The surface we are looking at belongs to a ferritin/DPS domain-containing protein from Cytophagales. It is formed mainly by two helical stretches, where charged side chains sit among a few hydrophobic ones, and a 90-residue minibinder covers it with three strands and a loop.

Here is the target: MNSEKLIIELNQLLSDFHIYYQNTRGFHWNIKGKRFFELHVKFEELYTEALTSIDEIAERILTIGGTPLHAFDDYLSTSKLRVHKNVSLDTATVTAIHEQLSQLVDQENVVKALAVECGDNETEDMMIALINTQQKTMWMFKSWLGEEVTA

And here is the starting binder: MREPKRRIRALVEELARKYPGYEVTPVLVELLDHLNIRIYVAEKNRPGGKRYTILPFKLPAGPEESQIQEVLRRIREAVEGEVAKLRASQ

Co-folded model of the target and the binder:
Amino acid sequence: MNSEKLIIELNQLLSDFHIYYQNTRGFHWNIKGKRFFELHVKFEELYTEALTSIDEIAERILTIGGTPLHAFDDYLSTSKLRVHKNVSLDTATVTAIHEQLSQLVDQENVVKALAVECGDNETEDMMIALINTQQKTMWMFKSWLGEEVTA
Amino acid sequence: MREPKRRIRALVEELARKYPGYEVTPVLVELLDHLNIRIYVAEKNRPGGKRYTILPFKLPAGPEESQIQEVLRRIREAVEGEVAKLRASQ
Repeated sequence: MNSEKLIIELNQLLSDFHIYYQNTRGFHWNIKGKRFFELHVKFEELYTEALTSIDEIAERILTIGGTPLHAFDDYLSTSKLRVHKNVSLDTATVTAIHEQLSQLVDQENVVKALAVECGDNETEDMMIALINTQQKTMWMFKSWLGEEVTA
Repeated sequence: MREPKRRIRALVEELARKYPGYEVTPVLVELLDHLNIRIYVAEKNRPGGKRYTILPFKLPAGPEESQIQEVLRRIREAVEGEVAKLRASQ
């Protein structure tokens, strides 16, 4: 009962991570232009990181007594992230990554708040680690775009 | 954000009393630049267990009164619309 909302919001995060993961793989494959080599490598690092996080989130759901979503159609219907198709322009890919990371951080903060309410320190710690890493990545991509970082 | 959070909770309590066959509960997450608002709606006593609809909203930090009134209006409309939708599917 106390964990129901936490499990739902973890499954929302899991679904968002899957869309982010696949979008980022698409960017990795389709990136074109002068910045190909640096972005090709960076996008591979990002989706490899996401794959690890996906497994950790799914296993956390199981650990706290839930059932992780595990079908592609459920991920597509549950996620709030936009599916990105045929994106090859460097600034478009980086802008899309930044927007998606912002959405993940927002969801992670919701999960964190529910974990605190439930006394689930382990889920709270997981979210803090994700937020810290992703906010740092967001700052880096804003710097790549030459934009001022805003609070 | 203490005052906007209080008003949102009061509205949600009002809606929960208005629709006693439904769970209507909030989670309010205060971030540096905005309040992240999640309103959970579920039919009580649903066969097969509860199925929550999540209604998301945002309110900027340091909001003007008109922004607070607008988010309260949107919450009411969304919750009432969701309850009506759930009733139609019974």

All the structures and binding effects you will meet are model predictions, so experiments might tell a different story.

On one side, the binder's Glu23, Thr25, Tyr40 and Tyr52 gather around the target's Lys5. On the other, its Val27, Val29 and Leu31 cover the target's Asn109, Val110 and Leu114. Binder Arg38 reaches both stretches. We build each mutant on the running best and compare the two.

## Mutant 1: Y52N

We begin with Y52N, which is predicted to impair binding severely. This loop tyrosine rests against the target's Lys5 and Ile8, and with asparagine the binder has no reliable placement. Losing the ring's broad packing surface may be the reason.

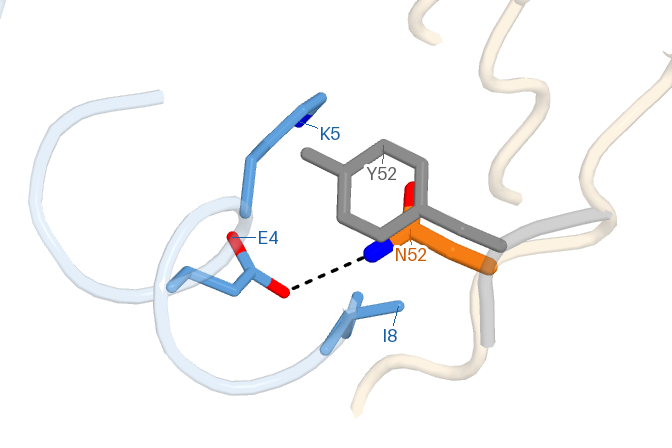
Y52N is shown with the old side chain in gray, the new one in orange, and target Glu4, Lys5 and Ile8 in blue. In every panel, a dashed line is a polar contact in that particular model; the text goes by what most predictions agree on, which may be fewer bonds.

## Mutant 2: E23Y

On the first strand, E23Y is predicted to impair binding. Glutamate forms a salt bridge with target Lys5, which a neutral tyrosine cannot do. That plausibly accounts for the loss, although the mutant's pose is uncertain.

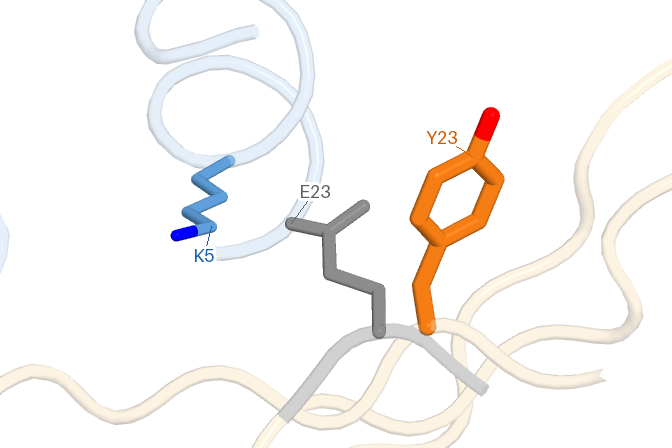
E23Y appears beside target Lys5.

## Mutant 3: K50P

The loop mutation K50P is predicted to improve binding, and it joins the running best. Lysine only grazes target Glu4, whereas proline packs against it here. Proline also restricts the backbone, though we cannot tell whether that matters.

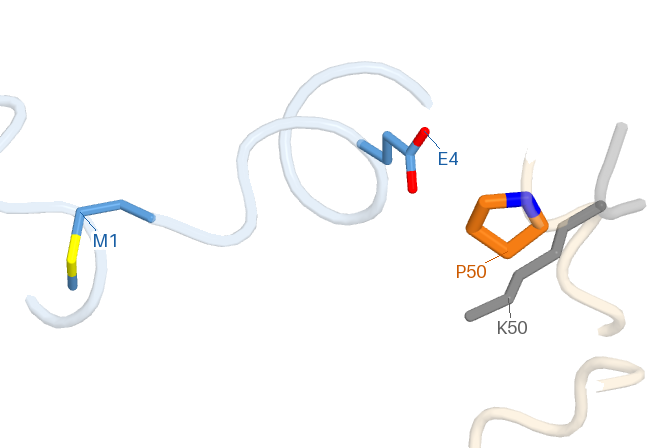
Here is K50P with target Met1 and Glu4.

## Mutant 4: Y40R and Y52G

Together, Y40R and Y52G are predicted to impair binding greatly. Binder Tyr40, on the second strand, lies against target Lys5 and Glu9 and hydrogen-bonds to the latter, while Tyr52 covers target Glu4, Lys5 and Ile8. Without both rings, no dependable pose emerges, and we cannot divide the blame.

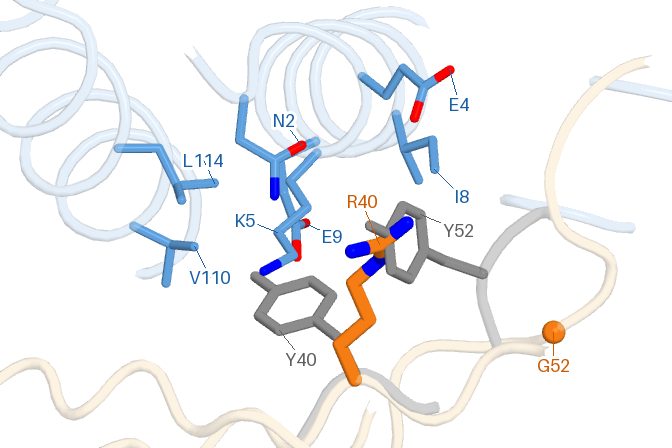
Y40R and Y52G are overlaid on the earlier design's pose, near target Glu4, Lys5, Ile8 and Glu9.

## Mutant 5: N36L

Next comes N36L, predicted to improve binding greatly. The second-strand asparagine hardly reaches target Asp106 and Val110, while leucine packs against both, and its hydrocarbon probably suits the valine. Binder His34 also gains contact with Asp106. Some contacts go, including binder Arg38's salt bridge to target Glu9, but we carry Leu36 forward.

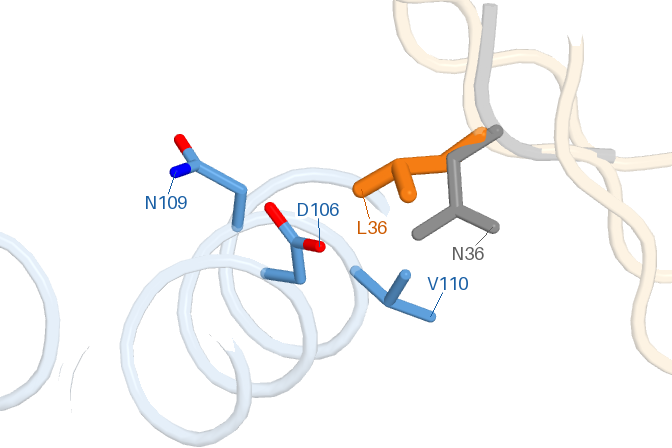
N36L faces target Asp106, Asn109 and Val110.

## Mutant 6: R38W

Two residues along, R38W is predicted to impair binding sharply. Tryptophan keeps the contact with target Val110 but trades a hydrogen bond to Gln107 for one to Glu9. The binder's His34, Leu36 and Ile54 each lose a packing contact, suggesting that the bulky ring disturbs the surrounding fit.

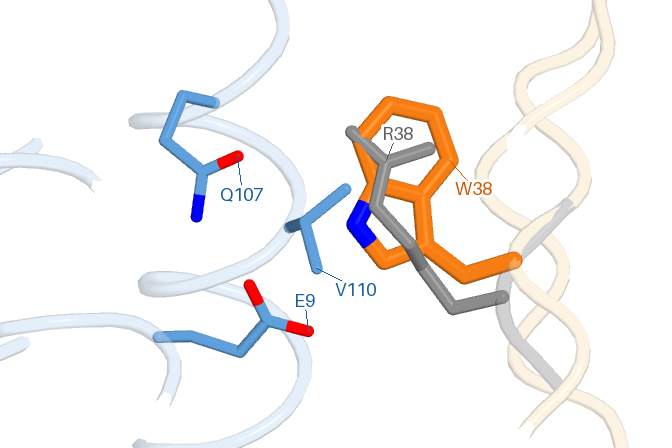
R38W is drawn with target Glu9, Gln107 and Val110.

## Mutant 7: E23W and R38K

Combining E23W with R38K is predicted to impair binding heavily. Tryptophan gives up the salt bridge to target Lys5 and finds no lasting partner. Lysine preserves arginine's contacts with target Gln107 and Val110 and adds a salt bridge to Glu9. That points toward E23W, but neither mutation is tested alone.

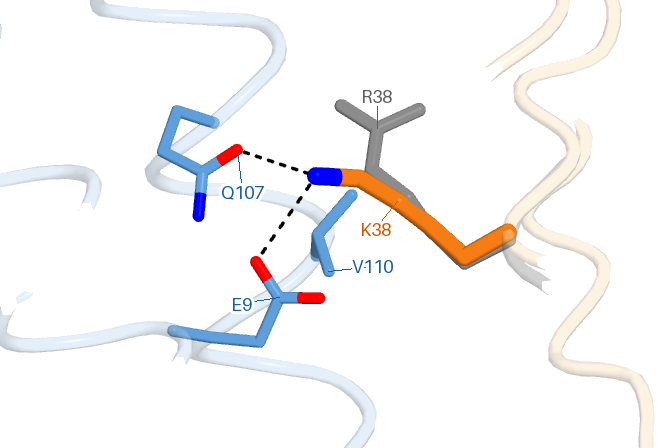
This view shows R38K with target Glu9, Gln107 and Val110.

## Mutant 8: L36D and Y52R

With L36D and Y52R, the prediction is badly impaired binding. Charged side chains replace the leucine on target Asp106 and Val110 and the tyrosine on Glu4, Lys5 and Ile8. Repulsion from Asp106 and Lys5, respectively, is plausible, but we have no trustworthy pose to check.

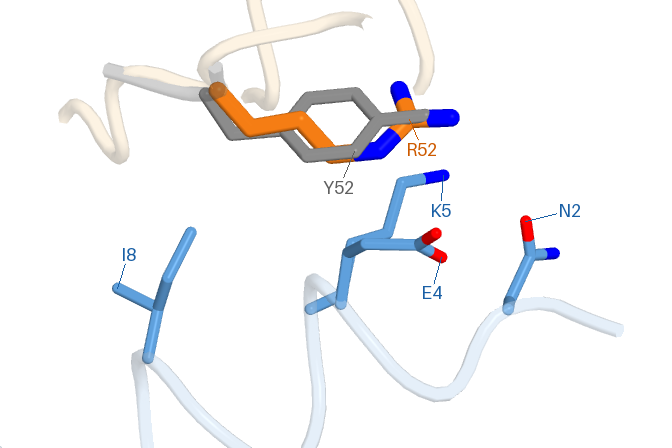
Y52R is superimposed on the earlier design's pose, beside target Glu4, Lys5 and Ile8.

## Mutant 9: Y52D

On its own, Y52D is predicted to impair binding. Aspartate forms a salt bridge with target Lys5, but leaves Ile8 and sits near the like-charged Glu4. Meanwhile, binder Glu23 and Thr25 lose their bonds to Lys5, so the new bridge seems to come at the expense of existing interactions.

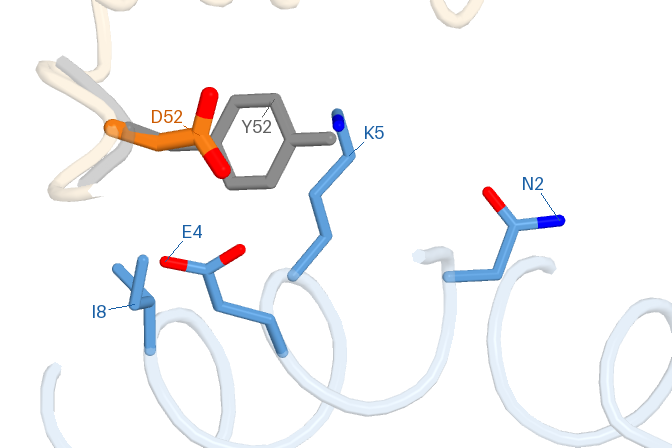
Y52D sits among target Asn2, Glu4, Lys5 and Ile8.

## Mutant 10: V27L and I54A

The pair V27L and I54A is predicted to improve binding. On the first strand, the longer leucine settles onto target Ala113 and Leu114, which valine only brushes. On the third, alanine largely gives up isoleucine's packing on target Ile8 and Glu9. Binder Arg38 also regains its bridge to Glu9. Both mutations enter the running best, with their separate effects unknown.

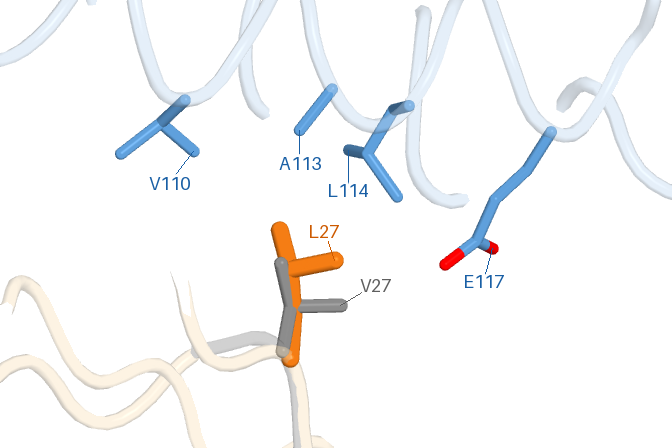
V27L is shown against target Val110, Ala113, Leu114 and Glu117.

## Mutant 11: L36E and Y40R

Now take L36E with Y40R, predicted to impair binding severely. Glutamate replaces the leucine lying on target Asp106 and Val110, and arginine replaces the ring on Lys5 and Glu9. Each could meet a like charge, but the complex is too uncertain to say.

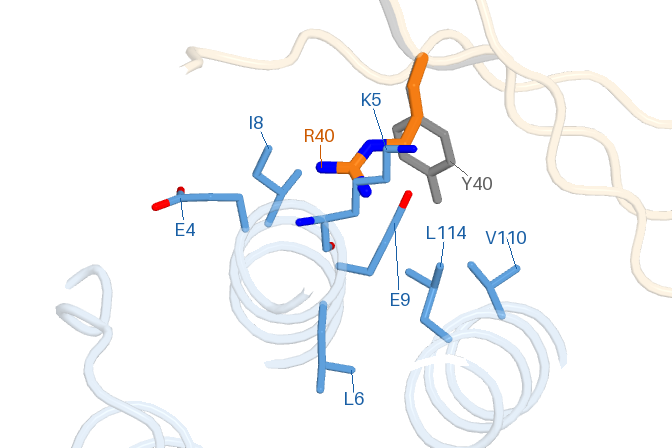
Y40R is laid onto the earlier design's pose, with target residues including Lys5, Ile8, Glu9 and Val110.

## Mutant 12: T25S

T25S leaves predicted binding about the same. Serine retains the hydroxyl group and the hydrogen bond to target Lys5, so threonine's methyl seems dispensable, even though binder Tyr52 loses contact with target Ile8. We stay with Thr25.

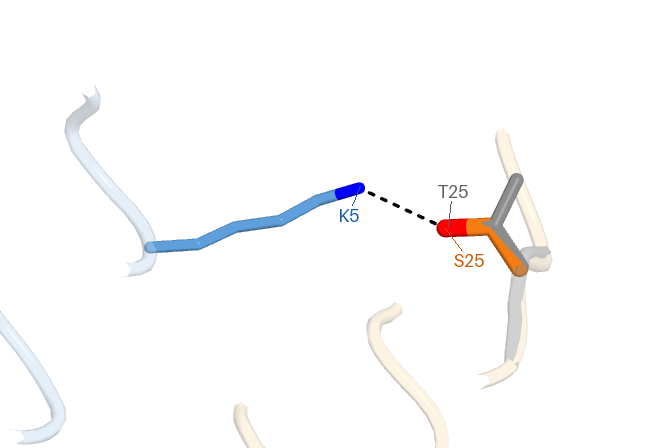
T25S appears next to target Lys5.

## Mutant 13: L36N

Restoring asparagine through L36N is predicted to impair binding. A hydrogen bond to the backbone of target Asp106 replaces leucine's packing on Asp106 and Val110, and binder His34 and Tyr52 each lose a contact. The polar bond apparently cannot make up for that packing.

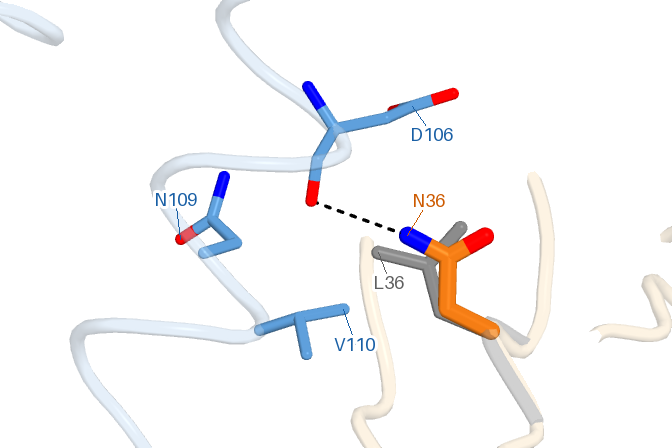
Here is L36N beside target Asp106, Asn109 and Val110.

## Mutant 14: P50Y

Back in the loop, P50Y is predicted to make little difference to binding. In the running best, proline now only skims target Glu4, and tyrosine does likewise. We keep proline, though it seems not to be uniquely suitable, and the contacts do not fully explain its advantage over lysine.

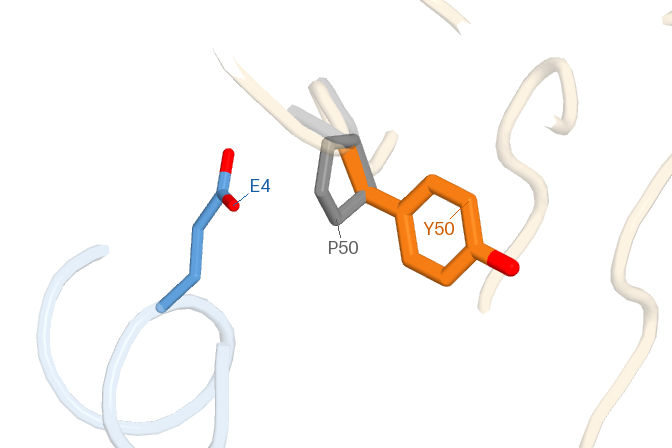
P50Y is drawn with target Glu4.

## Mutant 15: L36Y and R38E

Binding is predicted to be greatly impaired by L36Y with R38E. No convincing pose remains. Binder Arg38 normally pairs with target Glu9 and hydrogen-bonds to Gln107, so reversing its charge could cause repulsion. Tyrosine might also be too large for leucine's place on target Asp106 and Val110.

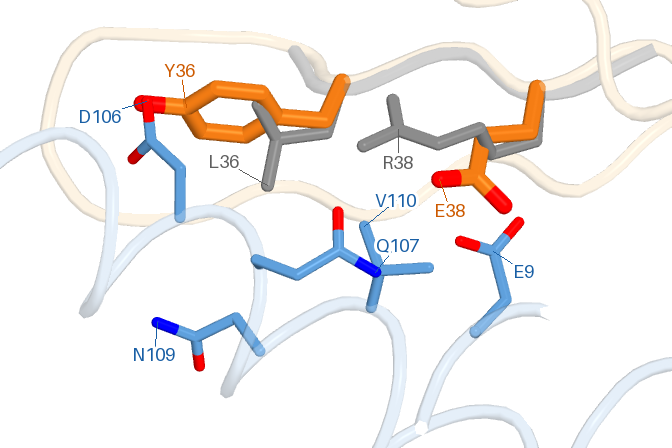
L36Y and R38E are overlaid on the earlier design's pose, near target Glu9, Asp106, Gln107 and Val110.

## Mutant 16: Y40D

The single mutation Y40D is predicted to impair binding drastically. Aspartate gains a salt bridge to target Lys5, but puts negative charge beside Glu9, where tyrosine offers packing and a hydrogen bond. Binder Leu27 and Tyr52 lose contacts too. Repulsion and lost packing probably outweigh the bridge.

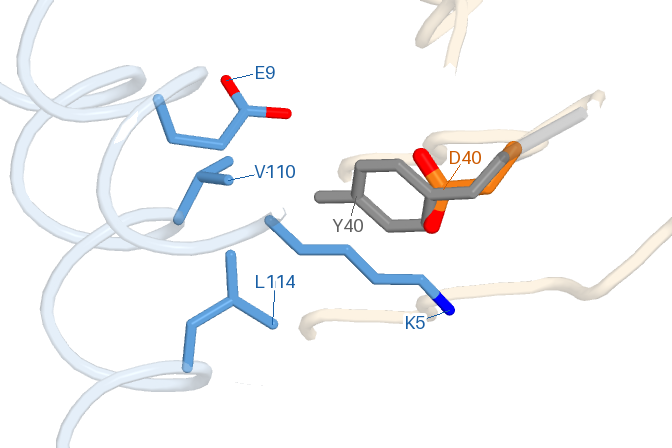
Y40D faces target Lys5, Glu9, Val110 and Leu114.

## Mutant 17: T25D and Y52S

For T25D with Y52S, predicted binding is essentially unchanged, and the running best stands. Aspartate turns the hydrogen bond to target Lys5 into a salt bridge, while binder Glu23 loses its own. Serine exchanges tyrosine's packing for hydrogen bonds to target Glu4. These new bonds may offset the missing ring, but we cannot separate their contributions.

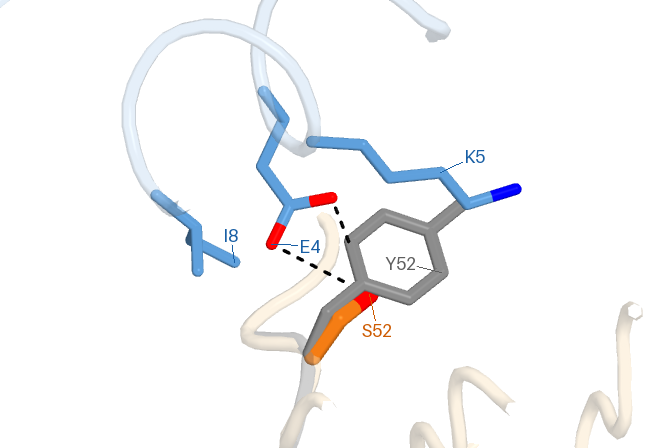
This view shows Y52S with target Glu4, Lys5 and Ile8.

## What this target wants

The best design overall is mutant 10, carrying V27L, N36L, K50P and I54A, and it is predicted to bind far better than the start, with a confidently modelled interface.

Here is its sequence: MREPKRRIRALVEELARKYPGYEVTPLLVELLDHLLIRIYVAEKNRPGGPRYTALPFKLPAGPEESQIQEVLRRIREAVEGEVAKLRASQ

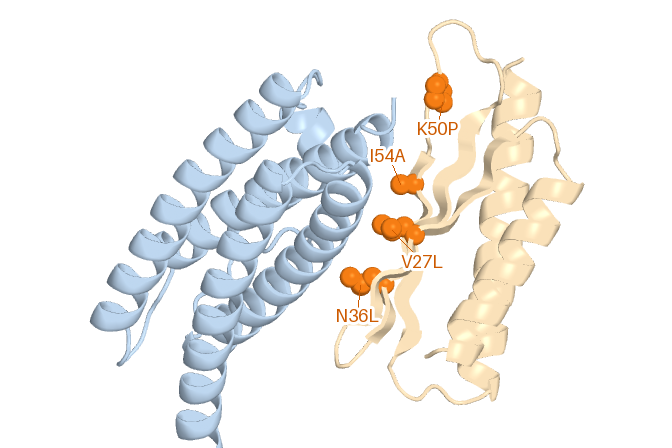
The whole final complex shows the target in pale blue and the binder in pale orange, with side chains that differ from the start as orange spheres.

The predictions favor aliphatic packing on one side: binder Leu36 on target Asp106 and Val110, and Leu27, tested alongside Ala54, on target Ala113 and Leu114. Binder Val29 and Leu31 cover target Asn109, and binder His34 and Lys58 engage Asp106, though none of these four is varied. In the middle, they favor arginine at 38 and tyrosine at 40, each combining packing with a polar bond to target Glu9.

Around target Lys5, they favor glutamate at binder position 23, a small polar partner at 25, and tyrosine at 52, although serine there does about as well when paired with Asp25. They argue against tryptophan at 38, asparagine at 36 or 52, and trading either tyrosine for aspartate, because on this surface a salt bridge to Lys5 from those positions also brings negative charge close to the target's Glu4 or Glu9.